# Mutating a minibinder against the exodeoxyribonuclease 7 small subunit

The target is the small subunit of exodeoxyribonuclease 7 from a Gammaproteobacteria bacterium.

Target sequence: MTSKKSVDLEKTLSDLEQIVEDLEDGQLSLEDAMKRFEEGVKLTRICQKTLKEAEQKVEILMKNSDDTVPFGTDEESEK

Starting 67-residue binder: PSEEERRRYEELAREVRRLAEEFGLRDEVESIVEVGREAIEHGIGLAEFLIRLLRVLIRIIRRAASQ

The predicted pose of the binder on its target:
Amino acid sequence: MTSKKSVDLEKTLSDLEQIVEDLEDGQLSLEDAMKRFEEGVKLTRICQKTLKEAEQKVEILMKNSDDTVPFGTDEESEK
Amino acid sequence: PSEEERRRYEELAREVRRLAEEFGLRDEVESIVEVGREAIEHGIGLAEFLIRLLRVLIRIIRRAASQ
């Protein structure tokens, strides 16, 4: 069920785009816009955390196979 | 703008700044936050600044999704 996390990102994008459109059209009050913005930030943090955890697991697996030159030039992160 | 709205705005900007840093968009967010601070001092509406912050959030999420 982990694939649902990427669906959450797209839902967050759709919600944020809607808020932007409503603000540009003047349909949302500032208070409502701030509320929806806060929701978007929380969702973004959750999705980011989930993606970071998945990426860390992949990095550990790559490190075990060999000490390759990762995409970030991470000689320091090796130790 | 009221003090409460201003405080919520600063808290939101701080959160967006942290997220943007992780996705390499810090410079864009800093430019927007600076403009927003000047707008608040000059009594310009916060709505335009929120729109700009929302656009940065959209970029952050798009980058996360494409990764």
């Amino acid at each position: 069920m982990t694939s649902k996390k990427s669906v959450d990102l797209e839902k967050t994008l759709s919600d944020l785009e809607q808020i932007v459109e409503d603000l540009e059209d003047g349909q949302l009050s500032l208070e409502d816009a701030m509320k929806r913005f806060e929701e978007g930030v929380k969702l973004t943090r959750i999705c980011q955390k989930t993606l970071k955890e998945a990426e860390q697991k992949v990095e550990i697996l790559m490190k075990n196979s060999d000490d390759t030159v990762p995409f970030g030039t991470d000689e320091e992160s090796e130790k | 703008p009221s003090e409460e709205e201003r405080r919520r705005y600063e808290e939101l900007a701080r959160e967006v700044r942290r997220l943007a840093e992780e996705f390499g968009l810090r410079d864009e967010v800093e430019s927007i936050v600076e403009v927003g601070r000047e707008a608040i001092e000059h009594g310009i509406g916060l709505a335009e600044f929120l729109i700009r912050l929302l656009r940065v959030l959209i970029r952050i999420i798009r980058r996360a999704a494409s990764q």

The site is a hydrophobic stretch of the target's helices, including L13, V20, L23, M34, F37 and V41, bordered by E17, E24, R45 and Q48. The binder covers it with helices 1 and 3. All structures and binding effects here are predicted, not measured.

Each step mutates the parent, meaning the best design so far, and only improvements are carried forward.

## Step 1: R55->Y + I61->A

On binder helix 3, R55 forms a salt bridge with target E24, while I61 nestles among target L9, T12, L13 and T44. In the model, these mutations render the binder less sticky toward the target. No reliable pose emerges, but losing either the charge pair or isoleucine's bulk could be responsible.

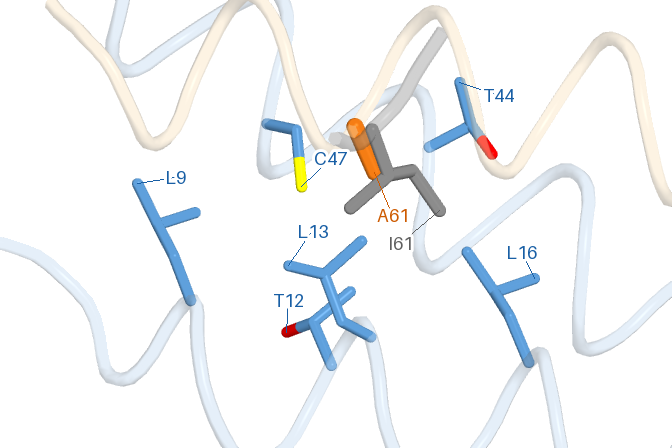
I61->A near target L9, T12, L13 and T44, with the old side chain gray, the new one orange and target residues blue. Throughout, dashed lines are the polar contacts of just the one model drawn; the text counts only contacts that most of the models share.

## Step 2: E15->R + E22->Q

On helix 1, E15 touches target V41 and pairs with target R45, while E22 engages target Q48 and K52. If you make both mutations, predicted binding goes down. The new arrangement is uncertain, though the arginine may repel target R45.

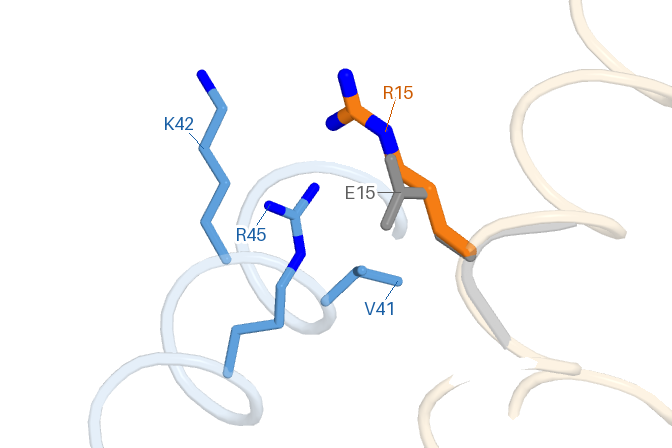
E15->R laid onto the parent's pose, near target V41, K42 and R45.

## Step 3: R8->T + I51->V + L54->K + L57->F

Binder R8 rests on target M34, and I51 on target L23 and E24. Binder L54 and L57 share target F37. Predicted affinity after these mutations: reduced. Without a trustworthy structure, my main suspect is lysine, whose charge is costly to bury.

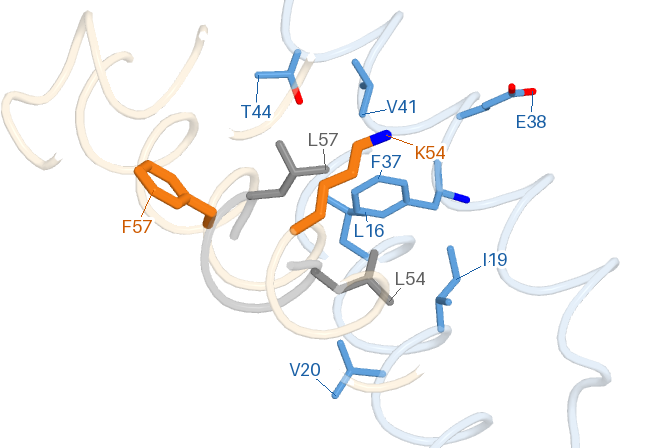
L54->K + L57->F laid onto the parent's pose, near target V20, F37 and V41.

## Step 4: L12->M + I51->W + I58->Y

Binder L12 meets target F37 and E38, I51 meets target L23 and E24, and I58 meets target L13, L16 and E17. The variant shows poorer computed binding. Its contacts are unresolved, but two large rings may crowd helix 3 away from the target.

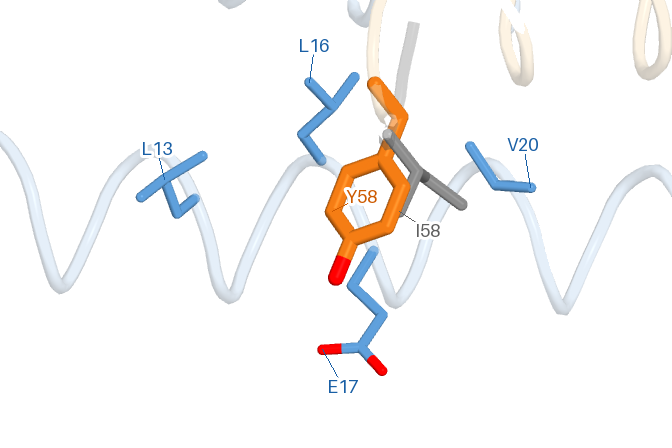
I58->Y beside target L13, L16, E17 and V20.

## Step 5: E22->L + G45->P + A47->V

Binder E22 hydrogen-bonds to target Q48 and pairs with target K52. Loop residue G45 has no lasting contact, and A47 on helix 3 grazes target L30. This combination is expected to strengthen the complex, and it becomes the parent.

Now L22 lies against target Q48, and V47 reaches target L23 and L30. Added hydrophobic contact plausibly outweighs the lost polar bonds, and proline may stiffen the loop, but the contributions cannot be separated.

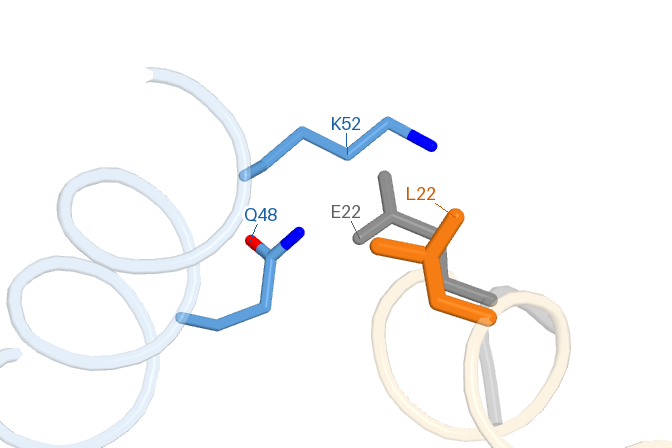
E22->L beside target Q48 and K52.

## Step 6: E5->K + F23->W + L54->F + L57->A

Binder E5 and F23 touch target L30 and Q48, respectively. The two leucines cover the target's central patch, including V20, F37 and V41. My guess from the modelling is that this greatly weakens binding. No convincing pose results. Enlarging one central leucine while shrinking the other may spoil the fit.

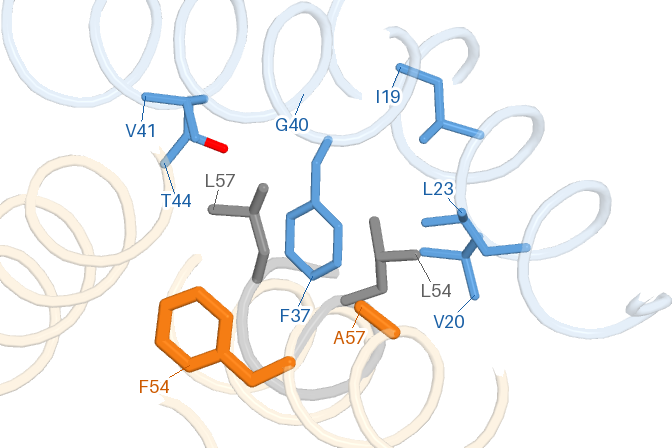
L54->F + L57->A among target V20, F37, V41 and T44.

## Step 7: F23->G + L46->I + I61->P

Binder F23 leans on target Q48, L46 on target M34, and I61 on target L9, T12, L13 and T44. These mutations are predicted to make the binder less sticky.

G23 only brushes target Q48, I46 shifts to target L30, and P61 meets target L13 and C47. Despite some gains elsewhere, binder L57 loses target F37 and V41. Glycine and proline probably cost both packing and helix stability.

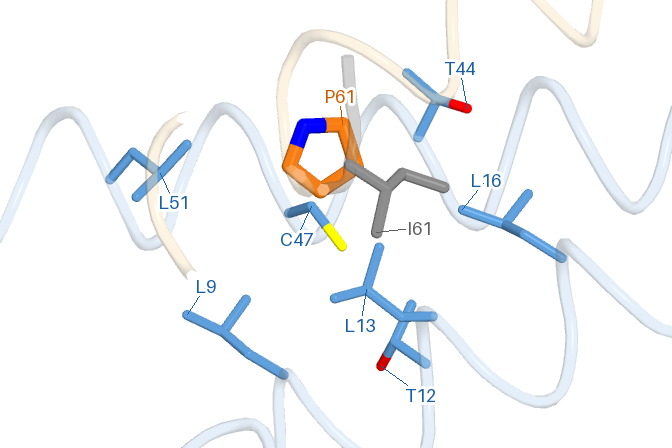
I61->P near target L9, L13, T44 and C47.

## Step 8: E5->I + R8->A + L19->W + L46->A

Binder E5 touches target L30, R8 and L46 share target M34, and L19 sits against target T44, R45 and Q48. Make these mutations and computed binding drops sharply. The binder cannot be placed reliably. Tryptophan may be too big, while the alanines could uncover target M34.

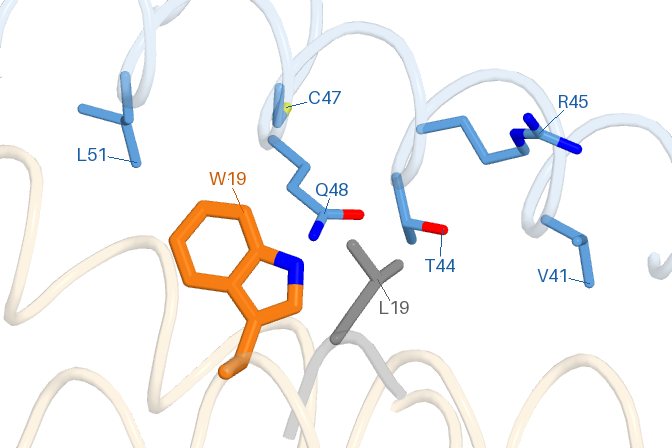
L19->W near target V41, T44, R45 and Q48.

## Step 9: L19->A + L50->P

Binder L19 contacts target T44, R45 and Q48, and L50 contacts target A33, M34 and F37. Modelled affinity afterward: greatly reduced. There is no dependable pose, but both mutations remove an interface leucine, and proline likely distorts helix 3 because it cannot donate a backbone hydrogen bond.

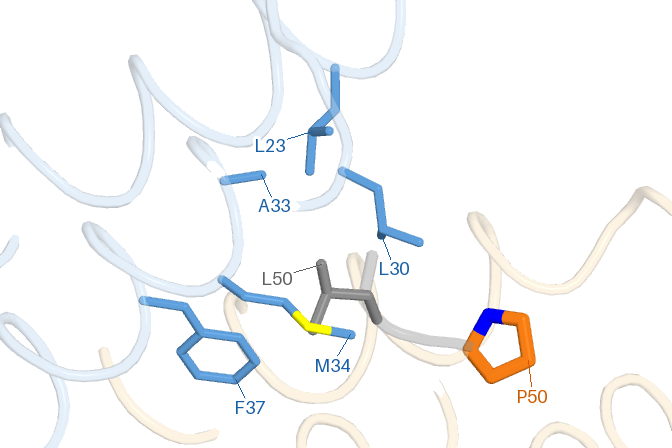
L50->P laid onto the parent's pose, near target A33, M34 and F37.

## Step 10: E5->N + L12->R + F23->T + I58->W

Binder E5, L12 and F23 run along the target from L30 past F37 to Q48, while binder I58 meets target L13, L16 and E17. The variant shows far poorer predicted binding. Its geometry is unclear, though a charge beside target F37 and extra bulk at binder position 58 are both plausible causes.

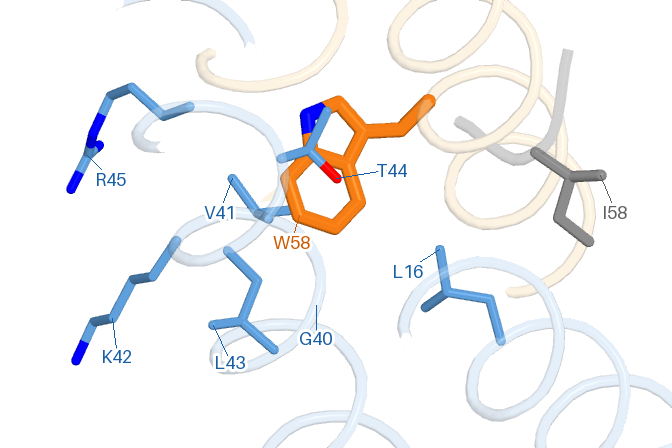
I58->W laid onto the parent's pose, with target L16, G40, V41 and T44.

## Step 11: E15->K + I51->V + L54->I + I58->A

Binder E15 pairs with target R45, and I51, L54 and I58 cover a strip including target L23, V20 and L16. This set is expected to weaken the complex considerably. The new contacts cannot be read with confidence. I suspect thinner packing along helix 3, perhaps with repulsion between lysine and target R45.

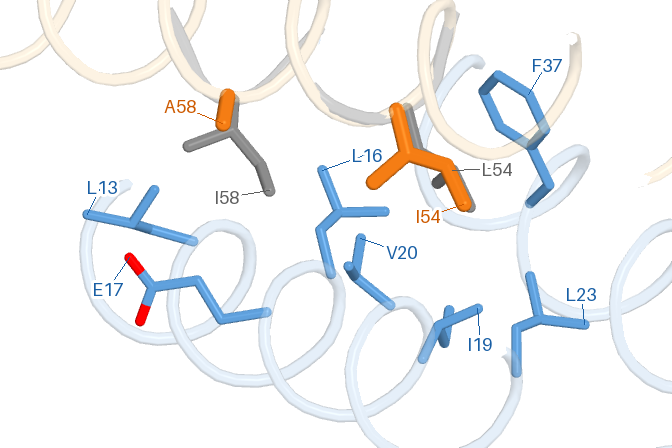
L54->I + I58->A laid onto the parent's pose, near target L16, V20 and F37.

## Step 12: R8->Y + L46->V + R55->Y + I58->R

Binder R8 and L46 touch target M34, R55 bridges to target E24, and I58 covers target L13, L16 and E17. Going by the prediction, binding weakens greatly. No clear pose emerges, but sacrificing a salt bridge and putting a charge near the target's leucines could both hurt.

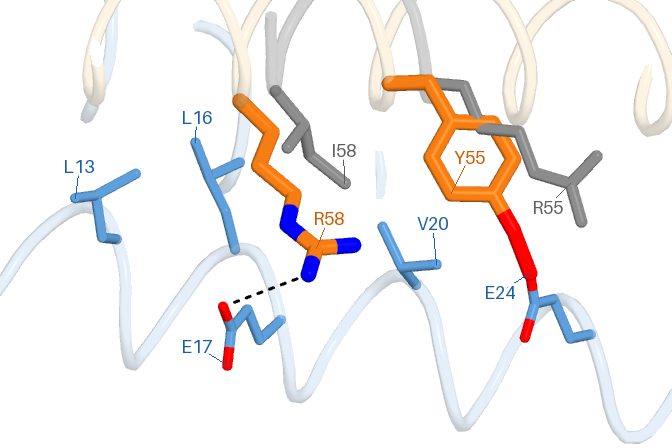
R55->Y + I58->R near target L13, L16, E17 and E24.

## Step 13: L57->M + I61->Y + A64->S

Binder L57 and I61 share target T44 and nearby hydrophobic residues, while A64 skims target L9 and L51. In the model, these mutations render the binder much less sticky. Its placement is unsettled, and tyrosine may simply overfill the space that isoleucine occupies.

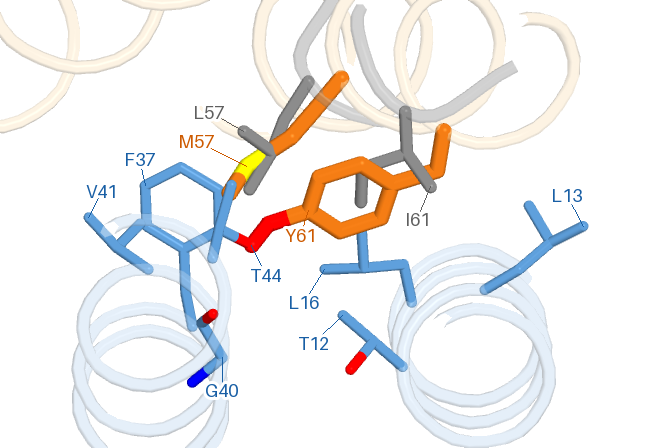
L57->M + I61->Y among target L13, L16, F37 and T44.

## Step 14: E21->L + V29->A

Neither E21 on binder helix 1 nor V29 on helix 2 has a consistent target contact. If you mutate both, predicted binding goes up substantially, giving a new parent.

The replacements also stay off the interface. Binder F23 gains target T44, while binder E5, L12 and L57 lose target L30, E38 and F37, respectively. These contacts don't explain the gain. Perhaps the fold benefits, since leucine and alanine both favor helices.

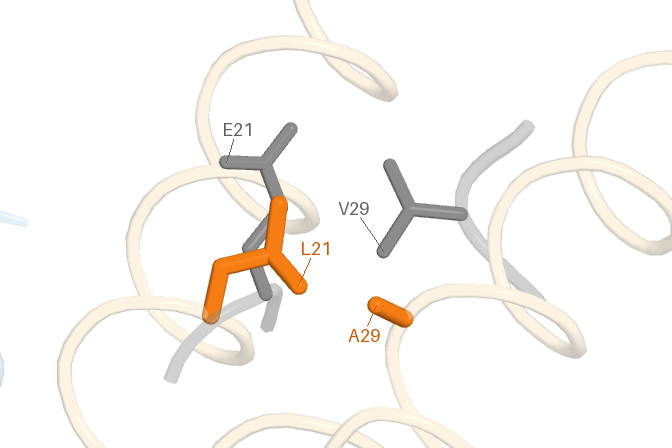
E21->L + V29->A, with no target residue close enough to draw.

## Step 15: V56->L + L57->N

On helix 3, V56 has no stable target contact, and L57 touches target V41. Computed affinity after this pair: much reduced.

L56 stays off the interface, and N57 hydrogen-bonds to target T44. Binder L19 trades target T44 and R45 for Q48. The new hydrogen bond probably fails to repay the cost of putting a polar group in hydrophobic surroundings.

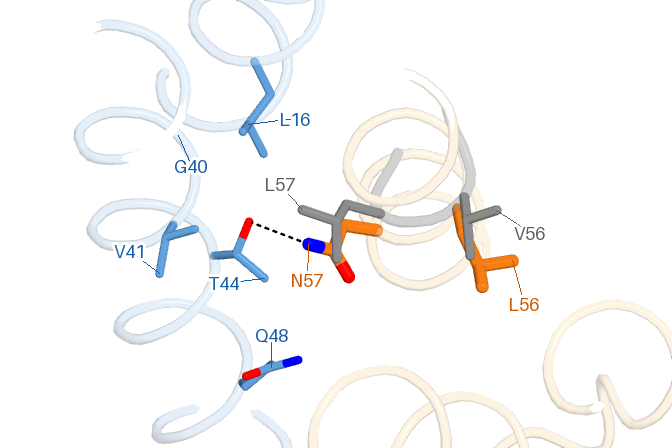
V56->L + L57->N near target L16, V41 and T44.

## Step 16: L12->V + L25->Q + S31->E + F49->L

Binder L12 rests on target F37. Loop residue L25, S31 on helix 2 and F49 on helix 3 make no persistent contact. The variant shows better predicted binding and becomes the parent.

V12 touches target M34 and F37, and the other three stay off the interface. Some contacts disappear, including binder E15's salt bridge to target R45. Valine may fit more neatly, but changes within the binder could matter just as much.

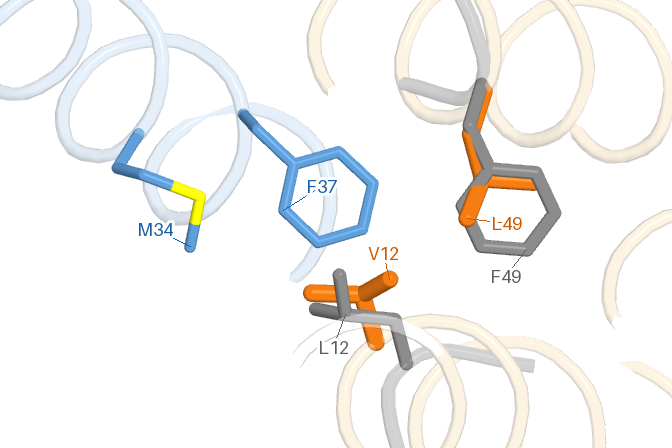
L12->V + F49->L with target M34 and F37.

## Step 17: F23->L + L57->N

Binder F23 spans target T44, Q48 and L51, and L57 also meets target T44. This pair is expected to weaken the complex markedly.

Binder L23 keeps only target Q48, and N57 again hydrogen-bonds to target T44. Two large losses sharing asparagine cast suspicion on it, although neither isolates it, and the missing ring may contribute.

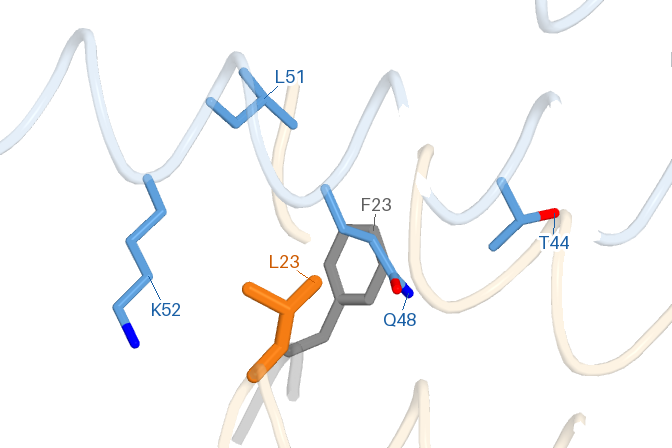
F23->L near target T44, Q48 and L51.

## Step 18: L19->V + L50->I

Binder L19 covers target V41, T44 and R45, and L50 covers target M34 and F37. My reading of the model is that this weakens binding.

V19 loses target V41, I50 swaps target M34 for L23 and A33, and binder L53 comes off target F37. Although contacts appear elsewhere, side chains that branch next to the backbone may suit these helical positions less well than leucine.

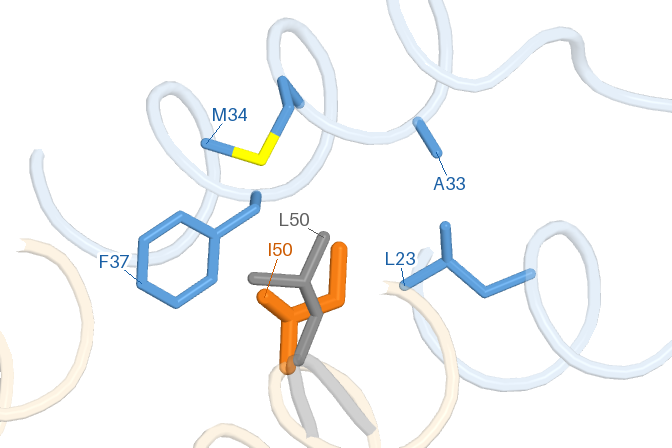
L50->I among target L23, A33, M34 and F37.

## The resulting design and what the target wants

The best design comes from step 16 and is predicted to bind far better than the start. It carries L12->V + E21->L + E22->L + L25->Q + V29->A + S31->E + G45->P + A47->V + F49->L.

Final sequence: PSEEERRRYEEVAREVRRLALLFGQRDEAEEIVEVGREAIEHGIPLVELLIRLLRVLIRIIRRAASQ

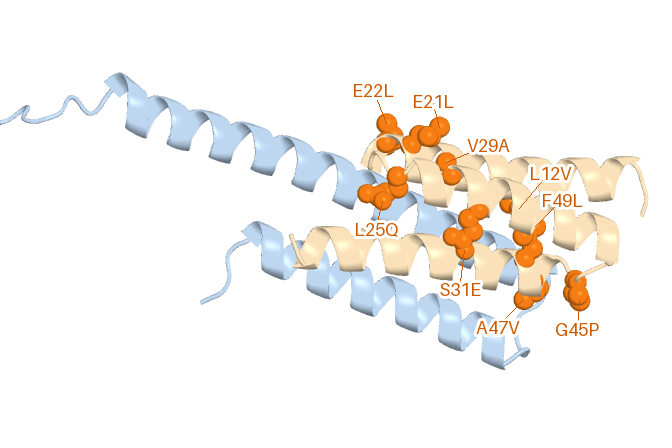
The final complex, with the target pale blue, the binder pale orange and side chains that differ from the start as orange spheres.

The predictions favor a face of medium-sized aliphatic side chains. Binder V12, V16, L50, L53 and L54 surround target F37, while binder L19, L57 and I61 gather around target T44. Binder I51 and I58 extend the face to target L23 and L16. At the edges, the favored design puts L22 and aromatic F23 against target Q48, and pairs R55 and R62 with target E24 and E17.

Positions outside the interface also deserve attention, since the largest predicted gain comes from two of them. Because every step combines mutations, single-residue rules remain inferences. Still, the predictions argue against charged or polar groups at binder positions 12, 54, 57 and 58, positive charge at 15, large rings or alanine in the aliphatic face, smaller replacements for F23, and proline within the binding helices.